A binder for this site on a type II toxin-antitoxin RelE/ParE family toxin from a Flavobacteriales bacterium faced two kinds of chemistry side by side. Leucines, a valine and a tryptophan offered nonpolar surface, while neighboring helical glutamates carried charges that are costly to remove from water. The binder was a 124-residue nanobody, numbered sequentially along its chain, as was the target. All structures and effects described here were computed, and none was confirmed by experiment.

Target sequence: MTLEVSTSARQRLLGIWKRIRDGSSVERAEKVEERLLLRANELLAEPLKGPPEPHLAELNEGHRFLLLGRYKIIYRIIGEVIHITDFFDTKQHPSRMRG

Starting nanobody: QVQLQESGGGLVQAGGSLRLSCAASGRLYIYASMGWFRQAPGKEREFVAAVRWLFGGTYYADSVKGRFTISRDNAKNTVFLQMNSLKPEDTAVYYCAGTTKANHRARPEDYDYWGKGTQVTVSS

In silico complex, binder last:
Amino acid sequence: MTLEVSTSARQRLLGIWKRIRDGSSVERAEKVEERLLLRANELLAEPLKGPPEPHLAELNEGHRFLLLGRYKIIYRIIGEVIHITDFFDTKQHPSRMRG
Amino acid sequence: QVQLQESGGGLVQAGGSLRLSCAASGRLYIYASMGWFRQAPGKEREFVAAVRWLFGGTYYADSVKGRFTISRDNAKNTVFLQMNSLKPEDTAVYYCAGTTKANHRARPEDYDYWGKGTQVTVSS
């Protein structure tokens, strides 16, 4: 199994990082980045760990999520590749979630 | 298991260039930072360069600034070190390293995953 992060998902995580840096500190932003990446890396051992994501169910593309605090890591599995499609802030409206 | 493997080492004349590559094989983790370290005989392992995954920020030891360039292909989780204007004092075993820690620390103890190293020899 390999883990791939879409350009869109990486940009979402960078947005989270910048907001935390600006609202708190670089150290805090780095800690949240670290925790989200560690959480995502768990999928390499347990790709089916996350439950189905109900907000993307109508796409019928097998999206799942992992929760870390207020953030969701949105992903799907295609063959031997785990595709992370979003780092989603649950304070945002679910229609902003990317599949 | 994640395995980091360096390539591109060898013998080169002073003033020459080499390009090192580091590829991950097996289970491909996303590393928050990847970098290069080197160790000459009888010396401590020293920091050379690092690059951040999230925004591509690069960091260099003073001894290599302007001569070495680190880059990263995030799609392949591969890091490169372009070494120009090589000097005999650059002779060392070069190690690729990766960490899930988000900071870009230059200490070897901040890196969790290491390659086996590749020899670079710069003759005068």
């Amino acid at each position: 199994m390999t883990l791939e992060v879409s350009t869109s998902a990486r940009q979402r995580l960078l947005g989270i990082w910048k907001r935390i840096r600006d609202g708190s500190s670089v150290e805090r932003a780095e800690k949240v980045e670290e925790r989200l990446l560690l959480r995502a890396n768990e999928l390499l051992a347990e790709p089916l760990k996350g439950p189905p994501e109900p907000h993307l169910a109508e796409l019928n593309e097998g999206h799942r999520f992992l929760l870390l605090g207020r953030y969701k890591i949105i992903y799907r599995i295609i063959g031997e590749v785990i595709h992370i499609t979003d780092f989603f802030d649950t304070k945002q409206h679910p229609s902003r979630m990317r599949g | 298991q994640v395995q980091l493997q360096e390539s591109g080492g060898g013998l080169v004349q002073a003033g020459g260039s080499l390009r090192l590559s580091c590829a991950a094989s097996g289970r491909l983790y996303i590393y928050a930072s990847m970098g290069w370290f080197r160790q000459a005989p009888g010396k401590e392992r020293e920091f050379v360069a690092a690059v951040r995954w999230l925004f591509g920020g690069t960091y260099y030891a003073d001894s290599v600034k302007g001569r070495f360039t680190i880059s990263r292909d995030n799609a392949k989780n591969t890091v490169f070190l372009q070494m120009n204007s090589l000097k005999p004092e650059d002779t060392a075993v070069y190690y690729c390293a990766g960490t899930t820690k988000a900071n870009h620390r230059a200490r070897p103890e901040d890196y969790d995953y290491w390659g086996k190293g590749t020899q670079v020899t710069v003759s005068s």

At the outset, the nanobody's CDR1 lay against target Thr2, Leu3, Val5, Leu37, Asn41 and Leu44. In CDR2, Trp53, Leu54 and Phe55 covered a patch including target Leu13, Leu14 and Trp17, while Arg52 paired with target Glu30 and Glu33. CDR3 rested on the glutamates and target Leu38. Each step was compared with the parent, the best design up to that point.

The first step, Y29S in CDR1, left predicted binding essentially unchanged. Tyrosine had packed against target Asn41 and Leu44; serine kept the leucine contact and made a backbone hydrogen bond to Asn41. Elsewhere, binder Ala102 gained a backbone hydrogen bond to target Glu34, and binder Arg52 lost its salt bridge to Glu30. The aromatic ring appeared dispensable, but the starting design remained the parent.

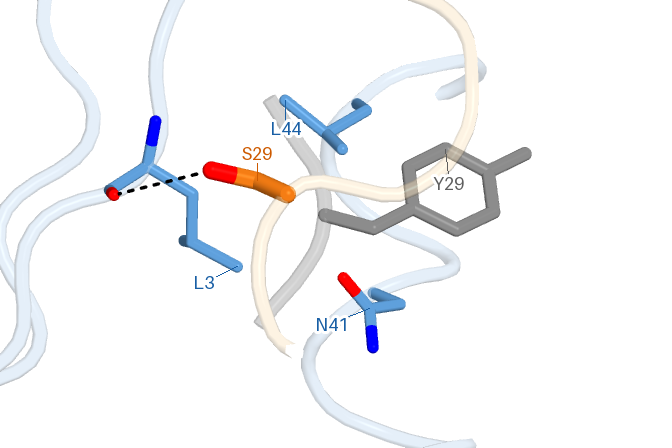
Y29S beside target Leu3, Asn41 and Leu44, with the old side chain gray, the new one orange and target residues blue. Only one of the repeated predictions is pictured each time, with dashes for its possible hydrogen bonds; only those that persist from model to model count as bonds in the text.

A102L, in CDR3, scored below the parent. Leucine touched the same target residues as alanine, Glu30, Glu33 and Glu34, so a larger nonpolar group may have shielded these carboxylates from water without offering them a partner.

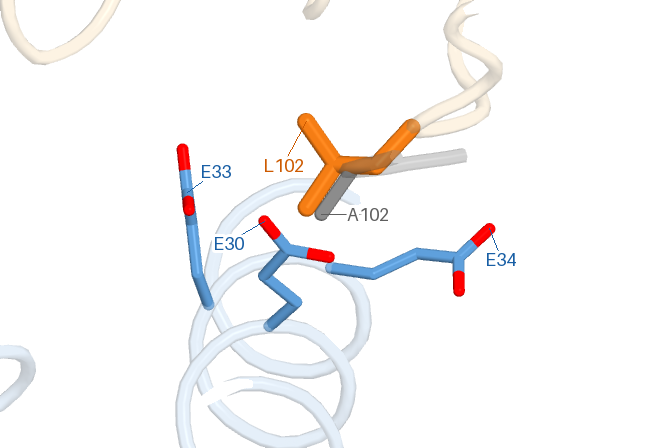
A102L with target Glu30, Glu33 and Glu34.

With S33N in CDR1, predicted affinity stayed about level. Neither residue made a lasting target contact. The same exchange of bonds at binder Ala102 and Arg52 seen with Y29S recurred, and the change was not kept.

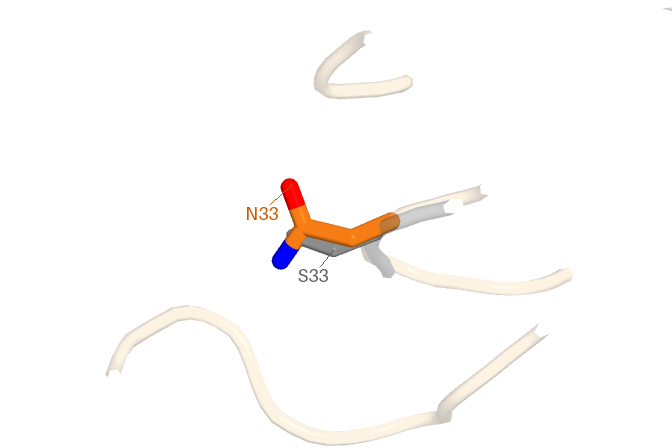
S33N, with no target residue near enough to draw.

The combination I30V/A32N/A102R was far less likely to bind, by the model. Binder Ile30 had packed on target Leu3, Val5 and Leu37, Ala32 had grazed Glu33 and Leu37, and Ala102 had sat among the glutamates. Arginine might have seemed suited to that acidic surface, but the variant could not be placed reliably, and the loss could not be assigned to one change.

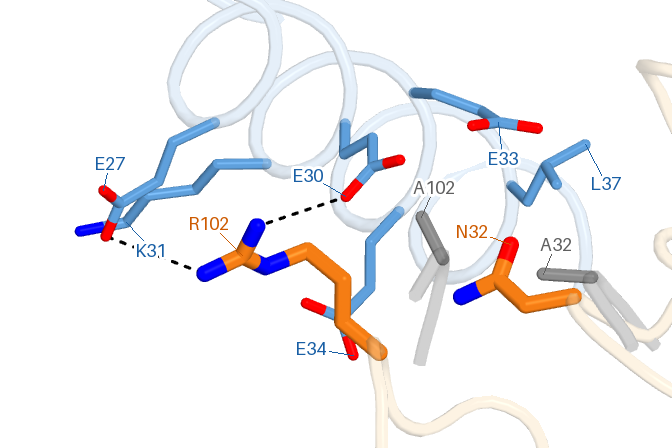
A102R and A32N with target residues including Glu30, Glu33, Glu34 and Leu37.

Y29I/N103S/H104G scored above the starting design and became the parent. Isoleucine preserved the packing on target Asn41 and Leu44. In CDR3, Ser103 only brushed target Glu30, as asparagine had, and position 104 still had no regular contact. Binder Arg105 gained a salt bridge to Glu30. The smaller residues may have let the loop settle differently, although no member of the trio was tested alone.

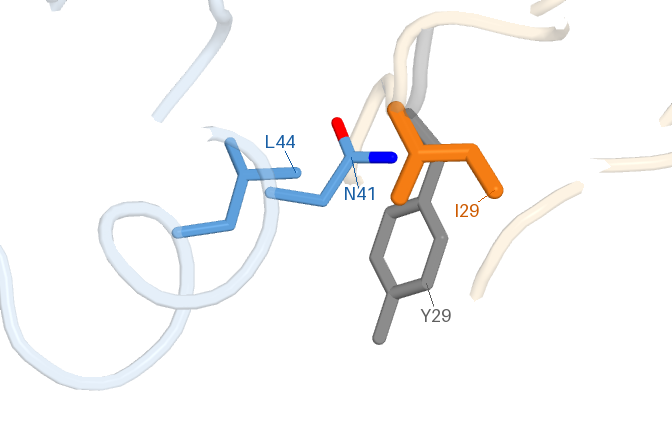
Y29I with target Asn41 and Leu44.

Predicted affinity decreased sharply with I30L/L54N/R105Y. Leu30 retained the contacts of isoleucine, but Tyr105 lost the salt bridge to target Glu30. Asn54 kept contact with target Leu13 and hydrogen-bonded to Glu33, while giving up Leu14, Trp17 and the backbone hydrogen bond to Arg10. A polar amide on this nonpolar patch was a plausible cause, though not an isolated one.

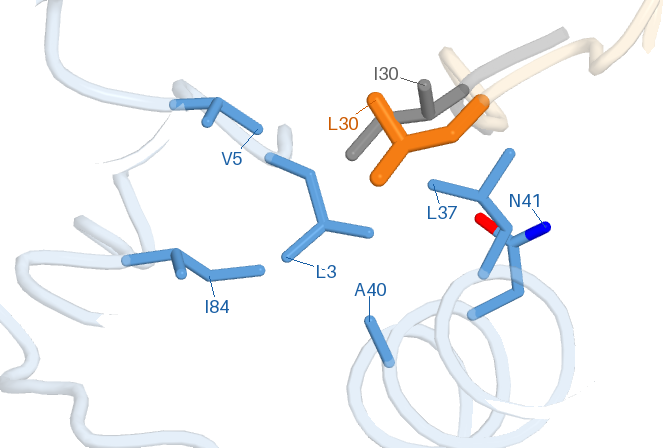
I30L with target residues including Leu3, Val5, Leu37 and Asn41.

For L54K/F55W/T100V, predicted binding was much weaker. Binder Leu54 and Phe55 had shared target Leu14 and Trp17, and Thr100 had packed on Leu38. No dependable pose emerged for the variant. A charge and a bulkier ring could have disrupted the CDR2 packing, but a contribution from Val100 could not be excluded.

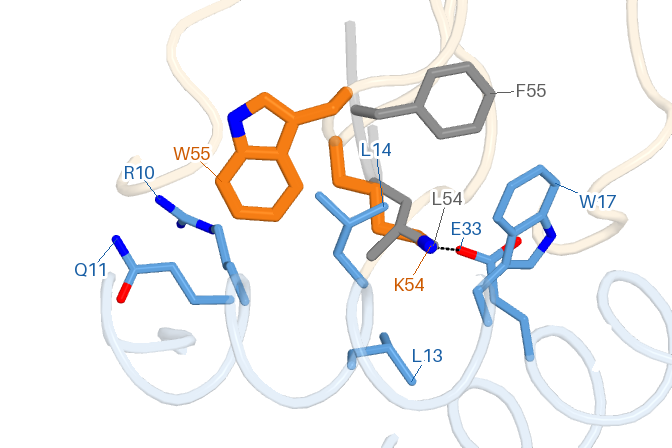
L54K and F55W with target residues including Arg10, Leu13, Leu14 and Trp17.

D110T, in CDR3, increased predicted affinity and was carried forward. Neither side chain touched the target consistently, and the only contact difference was the loss of packing between binder Ile30 and target Val5. The contacts thus did not explain the gain; removing a negative charge might have helped near an acidic site, or altered the loop's shape.

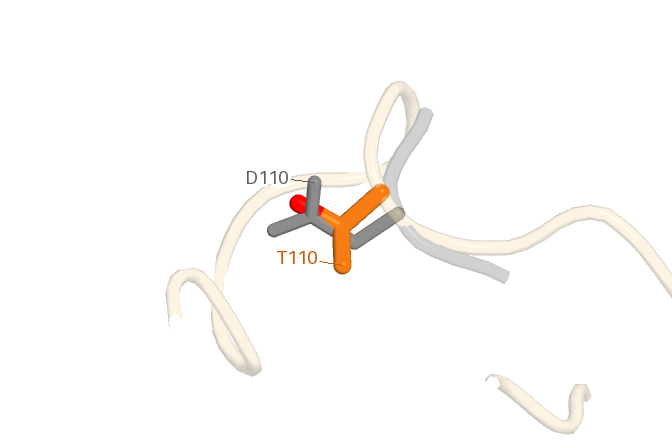
D110T, with no target residue within drawing range.

L28R, in CDR1, reduced predicted binding. Leucine had lightly touched target Leu3 and Leu44, whereas arginine lay against Thr2 and formed no salt bridge. Binder Ile30 and Phe55 regained contact with target Val5 and Trp17, respectively, yet the added charge apparently brought no benefit at this edge.

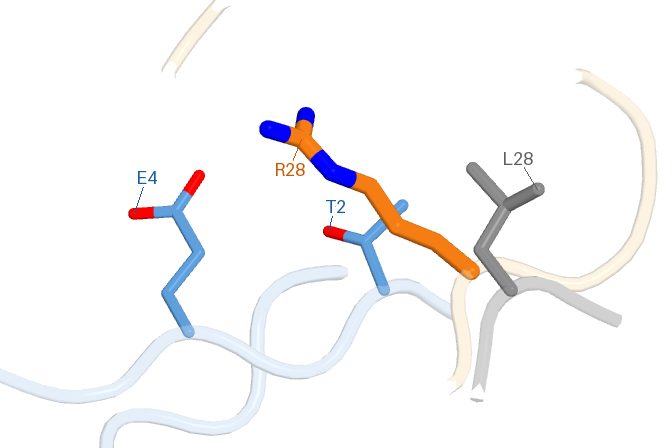
L28R with target Thr2 and Glu4.

The neighboring change I30Q also scored below the parent. Glutamine kept the backbone hydrogen bond to target Asn41 but packed on Val5 and Leu37 instead of Leu3. Its amide was probably a poor match for these hydrocarbon side chains, despite additional packing by binder Leu28 and Phe55.

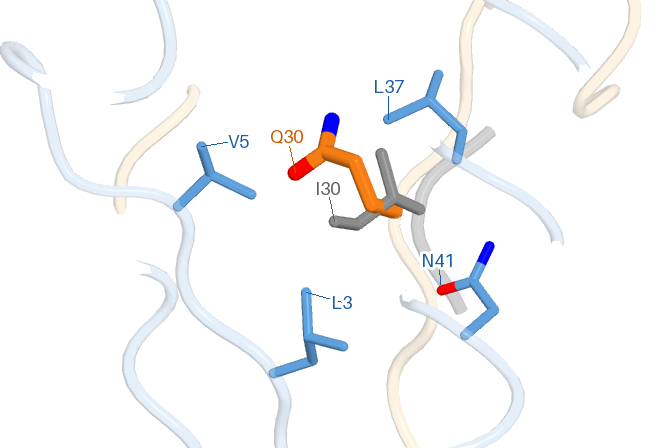
I30Q with target Leu3, Val5, Leu37 and Asn41.

R52S, in CDR2, made predicted binding far weaker. Arginine had bridged target Glu30 and Glu33, while the short, neutral serine held on to neither. Binder Arg105 also lost its bridge to Glu30, and new packing elsewhere did not compensate. This single change gave the clearest evidence that the acidic patch favored a positive partner.

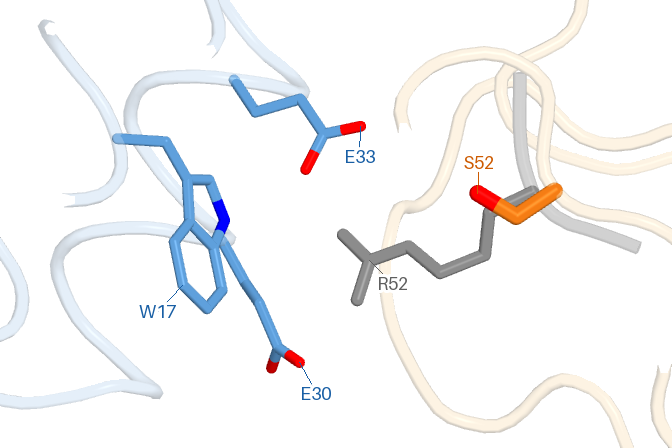
R52S with target Trp17, Glu30 and Glu33.

Predicted affinity decreased with A32Y in CDR1. Alanine had only skimmed target Glu33 and Leu37; tyrosine packed against Glu33, while binder Lys101 and Ala102 lost contact with Glu34 and Glu33, respectively. The ring may have crowded CDR3 away from the helix.

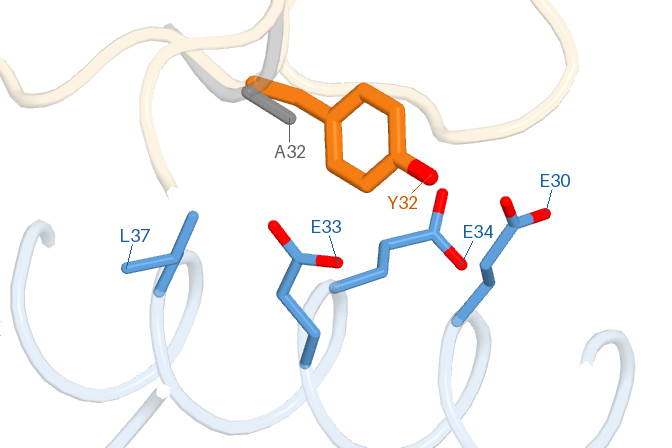
A32Y with target Glu30, Glu33, Glu34 and Leu37.

Y31L, also in CDR1, improved predicted binding and gave a new parent. Neither residue had a persistent target contact, and the rest of the interface was unaltered. The contacts offered no explanation, although an indirect effect on the loop was possible.

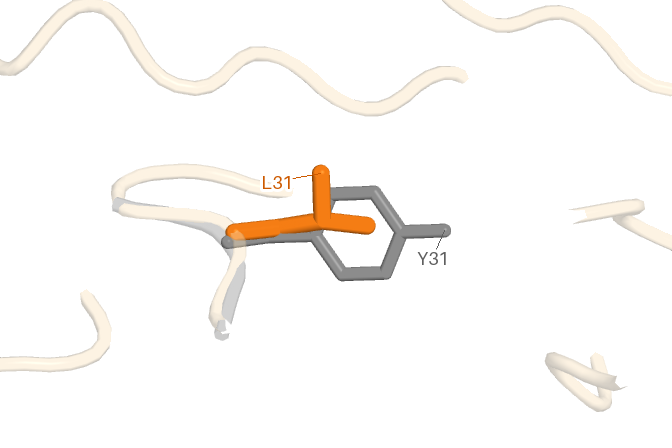
Y31L, with no target residue close enough to show.

L54I scored about the same as the parent and was not retained. Like leucine, isoleucine packed on target Leu13, Leu14, Trp17 and Glu33, and its backbone still hydrogen-bonded to Arg10. The patch seemed to tolerate different branching at equal size and hydrophobicity.

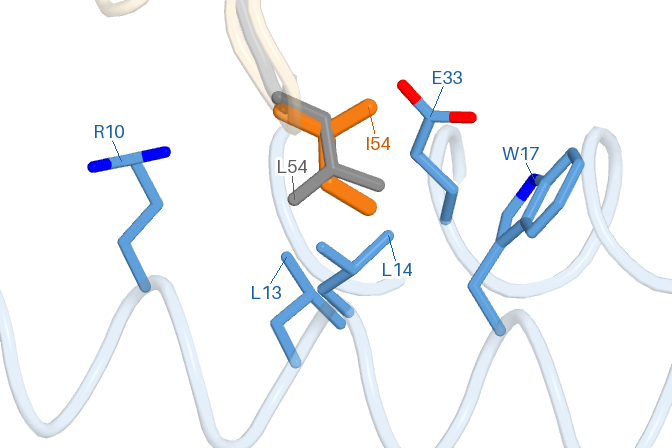
L54I with target Arg10, Leu13, Leu14, Trp17 and Glu33.

With I29D, the design was much less likely to bind, by the model. Aspartate stayed against target Asn41 but lost Leu44. Since serine had been tolerated here in the starting design, the penalty probably arose from a negative charge beside the leucine more than from small size or polarity.

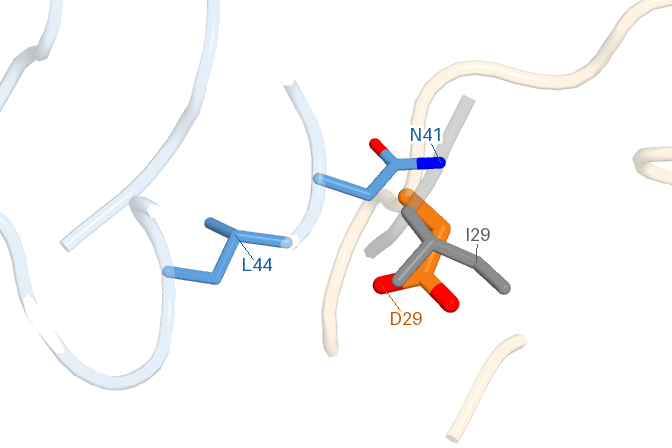
I29D with target Asn41 and Leu44.

R105G, in CDR3, left predicted binding roughly unchanged, and the parent was kept. Glycine abolished the salt bridge to target Glu30, which evidently added little, perhaps because binder Arg52 already paired with that glutamate. This cast doubt on the bridge as the source of the gain from Y29I/N103S/H104G.

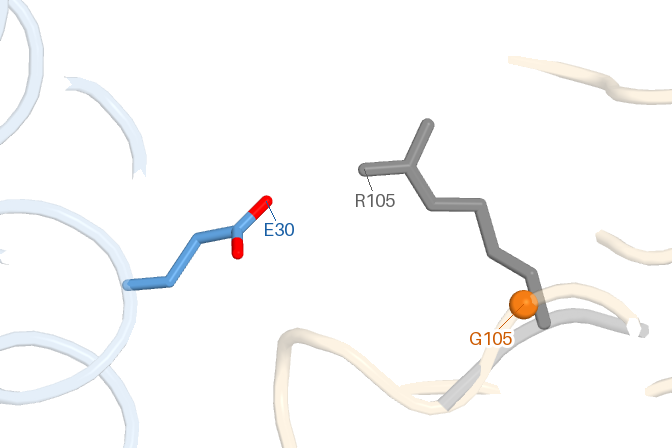
R105G with target Glu30.

I29V/L54V/T100R greatly reduced predicted binding. Val29 still packed on target Asn41 and Leu44, and Arg100 on Leu38. The shorter Val54 lost target Trp17 and the backbone hydrogen bond to Arg10, which binder Asn74 now touched. Either thinner CDR2 packing or a charge against Leu38 could have been costly, but the effects were not separated.

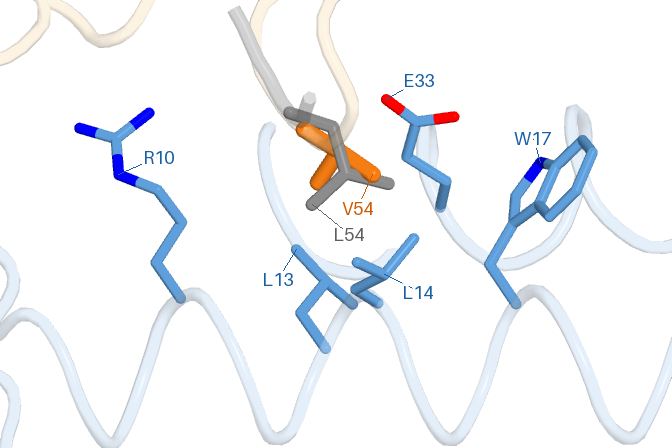
L54V with target Arg10, Leu13, Leu14, Trp17 and Glu33.

The best design was therefore the parent obtained with Y31L, carrying Y29I/Y31L/N103S/H104G/D110T. It scored far above the starting nanobody, and its interface was predicted with confidence.

Final nanobody: QVQLQESGGGLVQAGGSLRLSCAASGRLIILASMGWFRQAPGKEREFVAAVRWLFGGTYYADSVKGRFTISRDNAKNTVFLQMNSLKPEDTAVYYCAGTTKASGRARPETYDYWGKGTQVTVSS

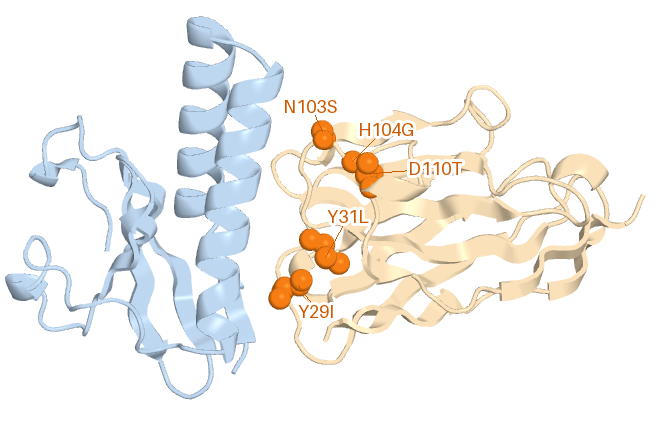
The final complex, with the target pale blue, the binder pale orange and side chains that differ from the start as orange spheres.

Overall, the predictions favored a binder that met each part of the site with matching chemistry. The acidic patch called for binder Arg52 against target Glu30 and Glu33, with small residues at 32 and 102; the extra bridge from Arg105 was optional. The patch around target Leu13, Leu14 and Trp17 suited leucine or isoleucine at binder position 54, flanked by Trp53 and Phe55, neither of which was varied alone. In CDR1, the favored arrangement was Ile30 against target Leu3 and Leu37, with its backbone bonded to Asn41, and an uncharged residue at 29 against Leu44. Binder Thr100 and Lys101 completed the interface on target Leu38 and Glu34, and Leu31 and Thr110 helped without steady contact. The predictions argued against removing Arg52, adding bulk beside the glutamates, or placing arginine at 28, aspartate at 29 or glutamine at 30. Less certainly, they also disfavored shorter, polar or charged residues at 54.